How does a binder cover an oily patch while also satisfying the charges scattered around it? That is the problem posed by this site on a carrier domain-containing protein from Stappiaceae, where phenylalanines, isoleucines and a valine lie among acidic and basic side chains. Our starting point is a 92-residue minibinder that meets the site with two helices.

The target sequence: MNIELQERAVELSWLINWFREQNPTLASLADDDMESADFFAAEYIDSFGVIMLIEAAEQEFGIKFDEDDFQNRTFSKVSGLADIIRDKRTP

The starting binder: NNSSASGGDARELEALEDERYDLLAVEFKTIFKAKDLFQDLRAVFRAGGTTSTPRGAYLTEQIKKYYAEAEELSRRAHAVYRKMEAVRARMQ

The two are predicted to dock like this:
Amino acid sequence: MNIELQERAVELSWLINWFREQNPTLASLADDDMESADFFAAEYIDSFGVIMLIEAAEQEFGIKFDEDDFQNRTFSKVSGLADIIRDKRTP
Amino acid sequence: NNSSASGGDARELEALEDERYDLLAVEFKTIFKAKDLFQDLRAVFRAGGTTSTPRGAYLTEQIKKYYAEAEELSRRAHAVYRKMEAVRARMQ
């Protein structure tokens, strides 16, 4: 695995595992299917889960989200959220 | 040569997408408010308080209200998504 894939994979892999921990029905989905999924539409988590996701990601990656981070419409996809986390980590 | 029906579906889909993301934007504002209240409640617990103290009870009720608001926005956004799926099915 090259360095670029490892860096991208860290945020993405963490999100995929986190969603599976919250919702065991996701255990049978392929990582590629989860990566491209709109996790709001697919109901991976509820509104409490979104609060927990924000707090967990902030703690895990040492970042702080703000409302503006979620104006990019890709945020509702797992891959888009991973990109937002990566951007917050690398100013 | 009937492109107006297809153009109507495309415009409807775009409007539904805008509506969905407007709802999600409001939901996120609500979520950030609830998150701040959770941090305040943790401070009450660190100070030895409980959800039965006046401040603990107030924070708990406010969290419940923002939660209910966020859940309603989520339900509305999901309903819009279902309409988008119906429009997409017609376009096939």
């Amino acid at each position: 695995m090259n360095i670029e894939l490892q860096e991208r994979a860290v945020e993405l892999s963490w999100l995929i595992n986190w969603f599976r921990e919250q919702n065991p029905t996701l255990a049978s989905l392929a990582d590629d299917d989860m990566e491209s999924a709109d996790f709001f539409a697919a109901e991976y988590i509820d509104s409490f889960g979104v609060i927990m996701l924000i707090e967990a990601a902030e703690q895990e990656f040492g970042i702080k989200f703000d409302e503006d981070d979620f104006q990019n419409r890709t945020f509702s996809k797992v891959s888009g959220l991973a990109d937002i986390i990566r951007d917050k980590r690398t100013p | 040569n009937n492109s107006s029906a297809s153009g109507g579906d495309a415009r409807e889909l775009e409007a539904l997408e805008d509506e969905r993301y407007d709802l999600l934007a409001v939901e996120f504002k609500t979520i950030f408010k609830a998150k701040d209240l959770f941090q305040d409640l943790r401070a009450v617990f660190r100070a030895g308080g409980t959800t039965s103290t006046p401040r603990g009870a107030y924070l708990t009720e406010q969290i419940k209200k923002y939660y209910a608001e966020a859940e309603e926005l989520s339900r509305r956004a999901h309903a819009v998504y279902r309409k988008m799926e119906a429009v997409r099915a017609r376009m096939q």

Every structure here is computed, and every change in binding reflects a prediction about the interface rather than a measurement. Substitutions are always in the binder, and each variant is compared with the working design, the best one so far.

## Tyr81Glu

What would you expect from Tyr81Glu? Expect weaker binding, the prediction says. Tyr81, on the binder's second helix, rests against the target's Ala41, and glutamate still reaches it. An alanine methyl group offers nothing to a carboxylate, however, so the likely cost is placing a charge against a nonpolar surface. Tyrosine stays.

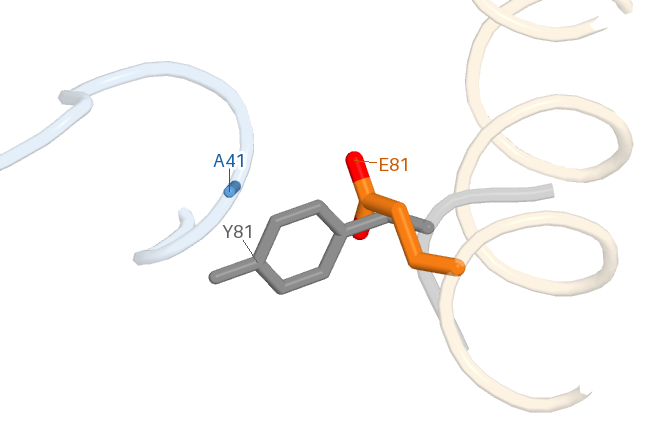
Tyr81Glu beside the target's Ala41, with the old side chain gray, the new one orange and target residues blue. In every panel, a dashed line is a polar contact in that particular model; the text follows the consensus of the predictions, so the two can differ.

## Glu17Met

Would skipping Glu17Met mean missing a better binder? No, predicted binding declines. Glu17, on the first helix, only grazes the target's Arg73, whereas methionine lies against it. The added contact may be worth less than a negative charge near that arginine, so we keep glutamate.

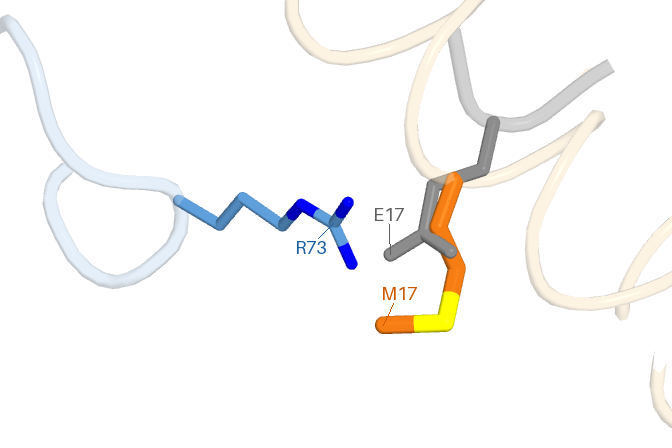
Glu17Met with the target's Arg73.

## Glu17Ser and Arg42Tyr

How would Glu17Ser and Arg42Tyr together change engagement with the target? They weaken it in the model. Ser17 remains at the fringe of the target's Arg73. Further along the first helix, Arg42 gives up its salt bridge to the target's Glu55, and tyrosine finds no lasting partner. That lost pairing is a plausible cause, but we cannot divide the blame, and neither substitution is kept.

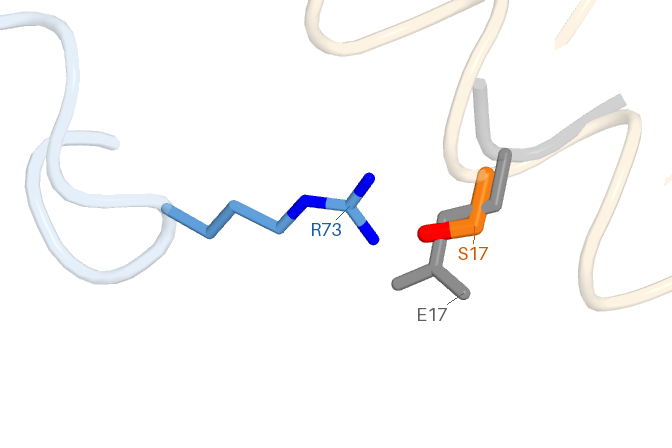
Glu17Ser with the target's Arg73.

## Arg82Asn

Say we build in Arg82Asn: gain, loss or no real change? No real change is predicted. Arg82, on the second helix, merely brushes the target's Glu43, and asparagine makes no consistent contact. So marginal an encounter apparently contributes little, even between opposite charges. The working design retains arginine.

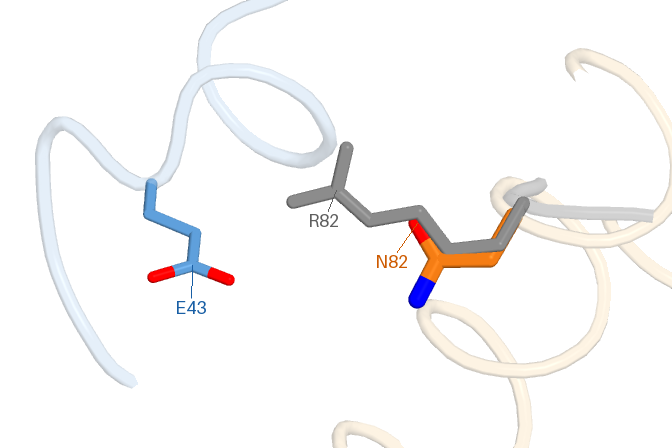
Arg82Asn with the target's Glu43.

## Ala34Thr

How does Ala34Thr stack up against the working design? It comes out ahead in predicted binding. Ala34, on the first helix, scarcely reaches the target's Ile51. Threonine settles against it, and the binder's neighboring Lys35 now touches it too. The slightly larger, branched side chain probably fills spare room beside this hydrophobic residue. Thr34 joins the working design.

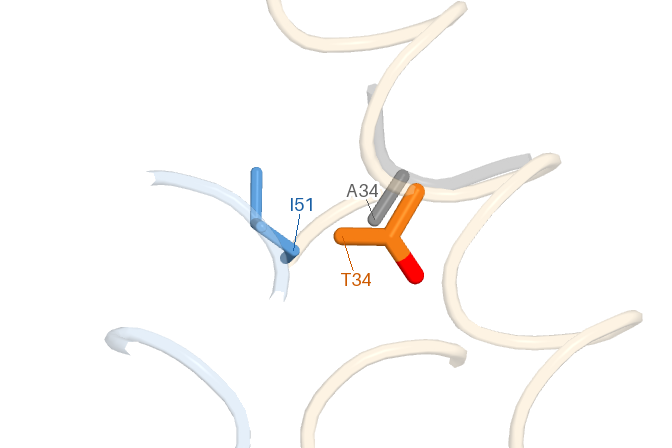
Ala34Thr with the target's Ile51.

## Glu17Trp

What should we expect from Glu17Trp? Expect much weaker binding in the model. Tryptophan leans on the target's Arg73, which glutamate only skims. Meanwhile the binder's Tyr21 loses its contact and hydrogen bond with the target's Ser76 and gains a bond to the backbone of Gln71. The binder's Glu71 also comes close to the target's like-charged Asp46.

As with methionine, the acid is gone, and here the bulk seems to disturb the surroundings as well. Glu17 remains.

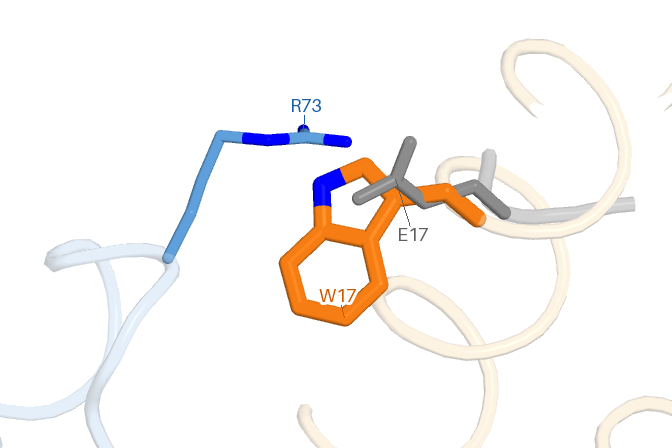
Glu17Trp with the target's Arg73.

## Tyr21Ser and Tyr67Asn

Would passing over Tyr21Ser with Tyr67Asn cost us a better binder? No, the pair is predicted to bind less well. Tyr21, on the first helix, touches the target's Arg73, Phe75 and Ser76, hydrogen bonding to Ser76 and the Arg73 backbone. Serine preserves only a contact with Arg73. On the second helix, Tyr67 covers the target's Ser47 and Phe48, while asparagine holds on to nothing.

New contacts elsewhere with the target's Phe40 apparently fail to make up for the missing rings. Either loss could be responsible, and both tyrosines stay.

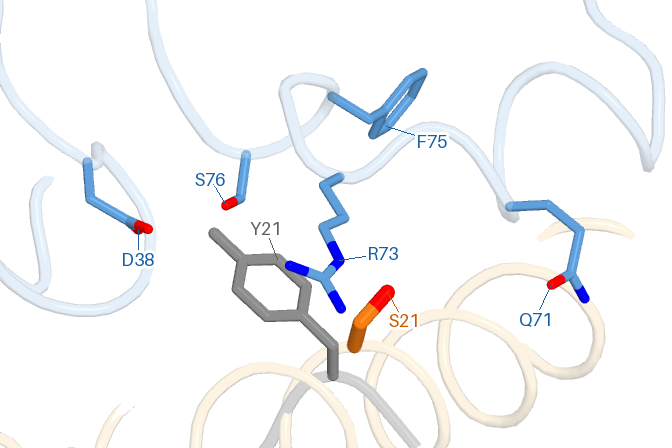
Tyr21Ser with the target's Asp38, Gln71, Arg73, Phe75 and Ser76.

## Asp18Trp

What does Asp18Trp do to engagement? It weakens the modelled interaction. Asp18, on the first helix, forms a salt bridge with the target's Arg73, and tryptophan can only lie against that residue. The binder's Glu17 takes over the bridge, but its Tyr21 trades hydrogen bonds with the target's Ser76 and Arg73 backbone for bonds to the backbone of Phe70 and Gln71. A small acid seems to suit this spot better than a large ring, and Asp18 is retained.

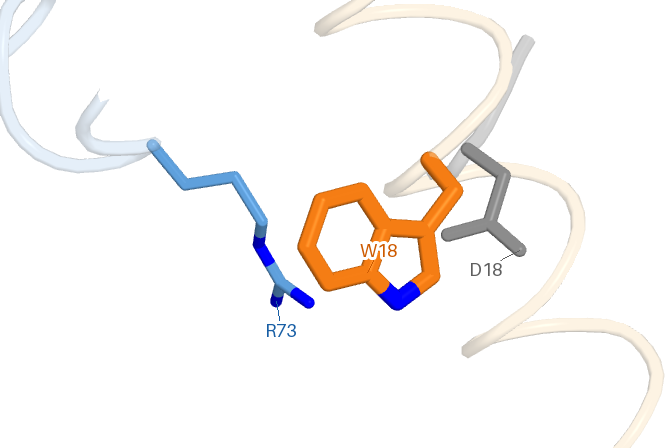
Asp18Trp with the target's Arg73.

## Lys35Asn

Suppose we introduce Lys35Asn: does binding rise, fall or hold? It falls sharply in the prediction. Lys35 stretches from the first helix across the target's Ile51, Ile54 and Glu55, all of which the shorter asparagine hardly reaches. Lysine probably fits because its hydrocarbon stem can cover isoleucines while its charged tip sits near acids.

Elsewhere, the binder's Glu27 loses its hydrogen bond to the target's Ser47, and a new salt bridge from the binder's Asp36 to the target's Lys64 does not rescue the variant. We keep lysine.

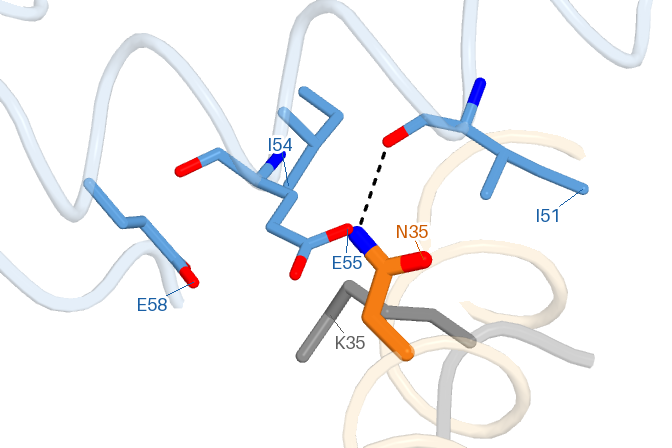
Lys35Asn with the target's Ile51, Ile54, Glu55 and Glu58.

## Arg20Gln

Where does Arg20Gln stand against the working design? Far behind it in predicted binding. Arg20, on the first helix, makes a salt bridge with the target's Asp38. Glutamine loses this and just skims Ala41, while the binder's Tyr21 lets go of the target's Ser76. Leaving Asp38 without its partner, with little contact in return, is the likely trouble. Arg20 stays for the next variant.

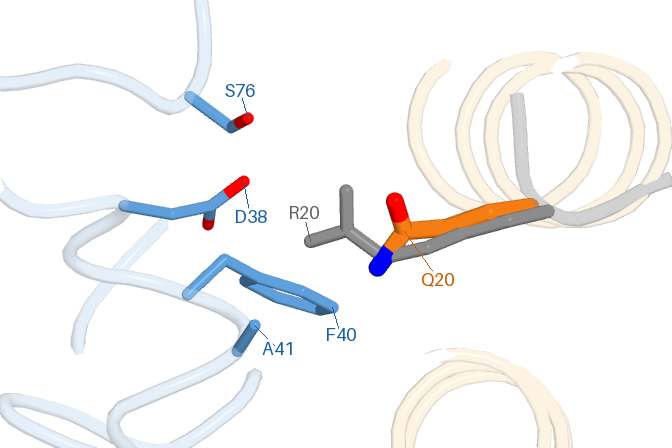
Arg20Gln with the target's Asp38, Phe40, Ala41 and Ser76.

## Glu27Lys

What would you anticipate from Glu27Lys? Expect a drop in computed binding. Glu27, midway along the first helix, hydrogen bonds to the target's Ser47. Lysine also bonds to that serine and adds contact with Phe40, so the contacts alone do not explain the decline. A positive charge may be unwelcome here, and the substitution is set aside.

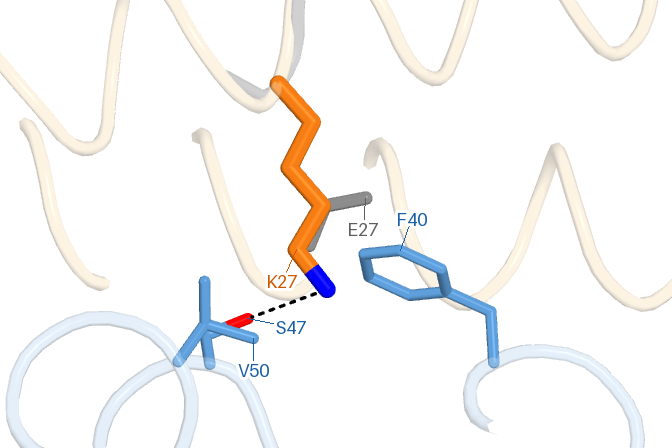
Glu27Lys with the target's Phe40, Ser47 and Val50.

## Glu27Lys and Ala70Val

Would leaving out Glu27Lys combined with Ala70Val mean overlooking a better binder? No, predicted binding declines steeply. This time Lys27 touches the target's Phe40 without bonding to Ser47. Position 70, on the second helix, barely meets Ser47 as either alanine or valine. The binder's His78 also loses its contact with the target's Ala41 and its hydrogen bond to Glu43.

Since lysine alone costs less, valine appears to add to the damage in this pairing, perhaps by shifting how the second helix sits. Neither is carried forward.

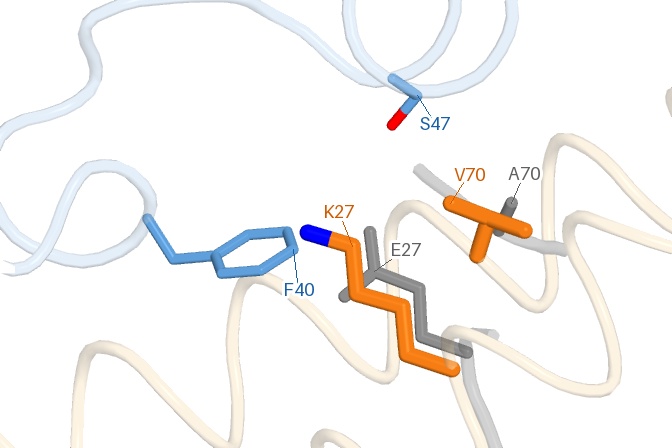
Glu27Lys and Ala70Val with the target's Phe40 and Ser47.

## Phe32Ser

How does Phe32Ser alter engagement with the target? It greatly strengthens the predicted interaction. Phe32, on the first helix, spreads over the target's Ile54, Phe65, Asp66, Glu67 and Phe70, whereas serine touches only Phe70. The binder's Ala25, Glu27 and Phe28 gain contacts with the target's Gln71, Phe40 and Ser76, respectively, although its Tyr21 loses hydrogen bonds and its contact with Phe75.

The ring may have been propping the helix away from a better seat, partly against acidic residues that suit it poorly. An extensive contact need not be a favorable one. Ser32 enters the working design.

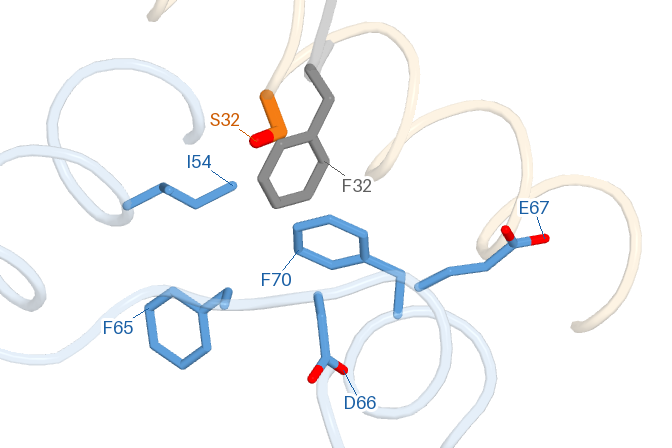
Phe32Ser with the target's Ile54, Phe65, Asp66, Glu67 and Phe70.

## Arg20Tyr and Glu27Tyr

Say we make Arg20Tyr and Glu27Tyr at once: gain, loss or neither? A gain, by the prediction. Tyr20 replaces the salt bridge to the target's Asp38 with a hydrogen bond and also lies against Phe40. Tyr27 maintains glutamate's contact with Phe40 and bond to Ser47, and extends to Val50. Nearby, the binder's Tyr21 gains a hydrogen bond to the target's Lys77, and its Phe28 reaches the target's Phe39.

Each tyrosine can serve a polar partner with its hydroxyl while its ring covers hydrophobic surface, which may explain why this variant fares differently from Gln20 or Lys27. The credit belongs to the pair, and both are kept.

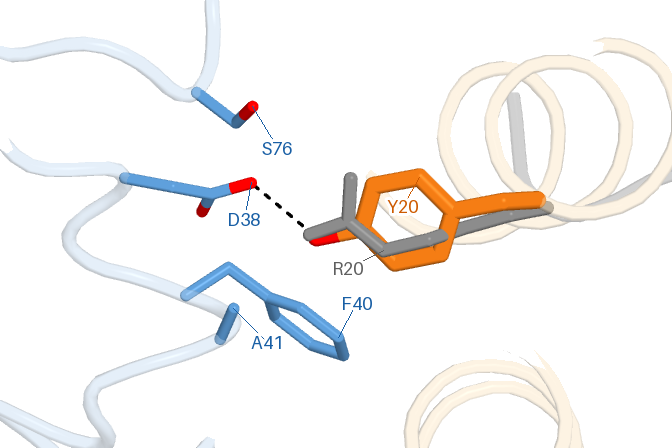
Arg20Tyr with the target's Asp38, Phe40, Ala41 and Ser76.

## Tyr81Val

How does Tyr81Val compare with the working design? The two are roughly level in predicted binding. Valine, like tyrosine, sits against the target's Ala41. Taken with the glutamate variant, this suggests that an uncharged, hydrophobic surface matters here more than a ring does. With nothing gained, Tyr81 remains.

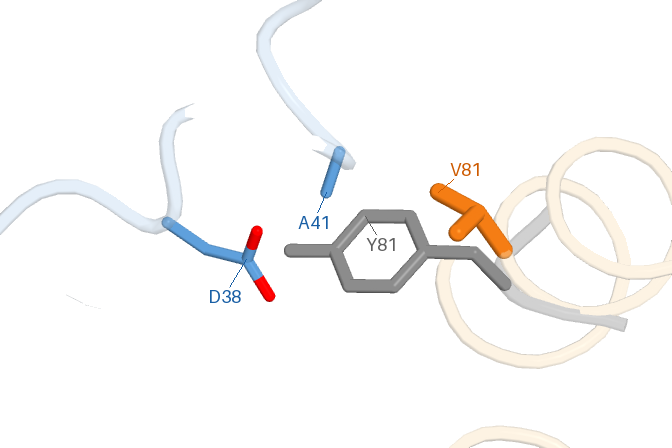
Tyr81Val with the target's Asp38 and Ala41.

## Ser32Asn

What would you expect of Ser32Asn? Expect roughly unchanged binding in the model. Asparagine touches the target's Phe70 just as serine does, and the binder's Lys35 picks up contact with the target's Ile54. Both small polar residues seem acceptable, which fits the idea that the earlier gain comes from removing phenylalanine. Ser32 stays.

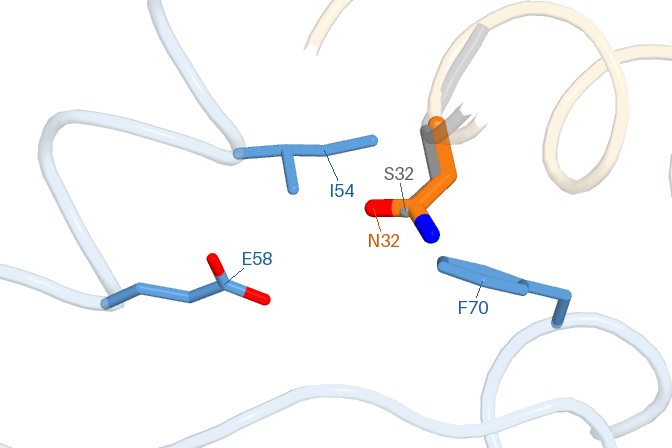
Ser32Asn with the target's Ile54, Glu58 and Phe70.

## What the target asks of a binder

The best design overall carries Arg20Tyr, Glu27Tyr, Phe32Ser and Ala34Thr. It is predicted to bind far better than the start, with a confidently modelled interface.

Its sequence: NNSSASGGDARELEALEDEYYDLLAVYFKTISKTKDLFQDLRAVFRAGGTTSTPRGAYLTEQIKKYYAEAEELSRRAHAVYRKMEAVRARMQ

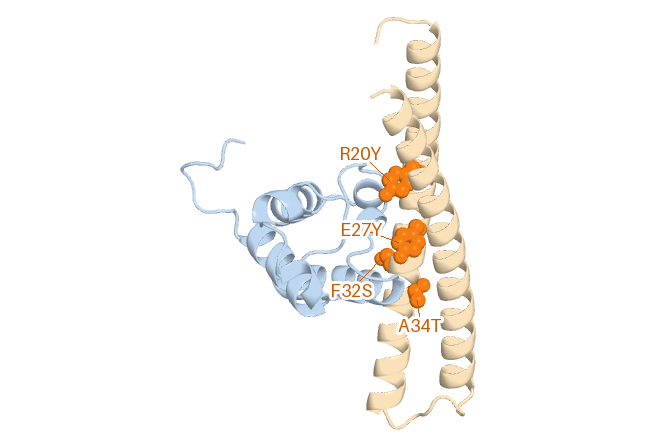
The final complex, with the target pale blue, the binder pale orange and the side chains that differ from the start as orange spheres.

The predictions favor a first helix that covers the target's Phe40, Val50, Ile51, Phe48 and Phe70. The binder's Leu24, Phe28, Ile31 and Phe38 provide hydrophobic contact there, though none was varied. Threonine at 34 adds coverage, and tyrosines at 20 and 27, favored as a pair, combine packing with hydrogen bonds. Position 32 does best small and polar. Tyr21 and Tyr67 are worth preserving together, and position 81 accepts tyrosine or valine.

Around the rim, the predictions favor binder acids at 17 and 18 near the target's Arg73, a long lysine at 35 reaching toward its Glu55 and Glu58, and probably arginine at 42 for Glu55. They count against bulky replacements at 17 or 18, phenylalanine at 32, asparagine at 35, glutamine at 20, glutamate at 81, and lysine at 27, especially alongside valine at 70.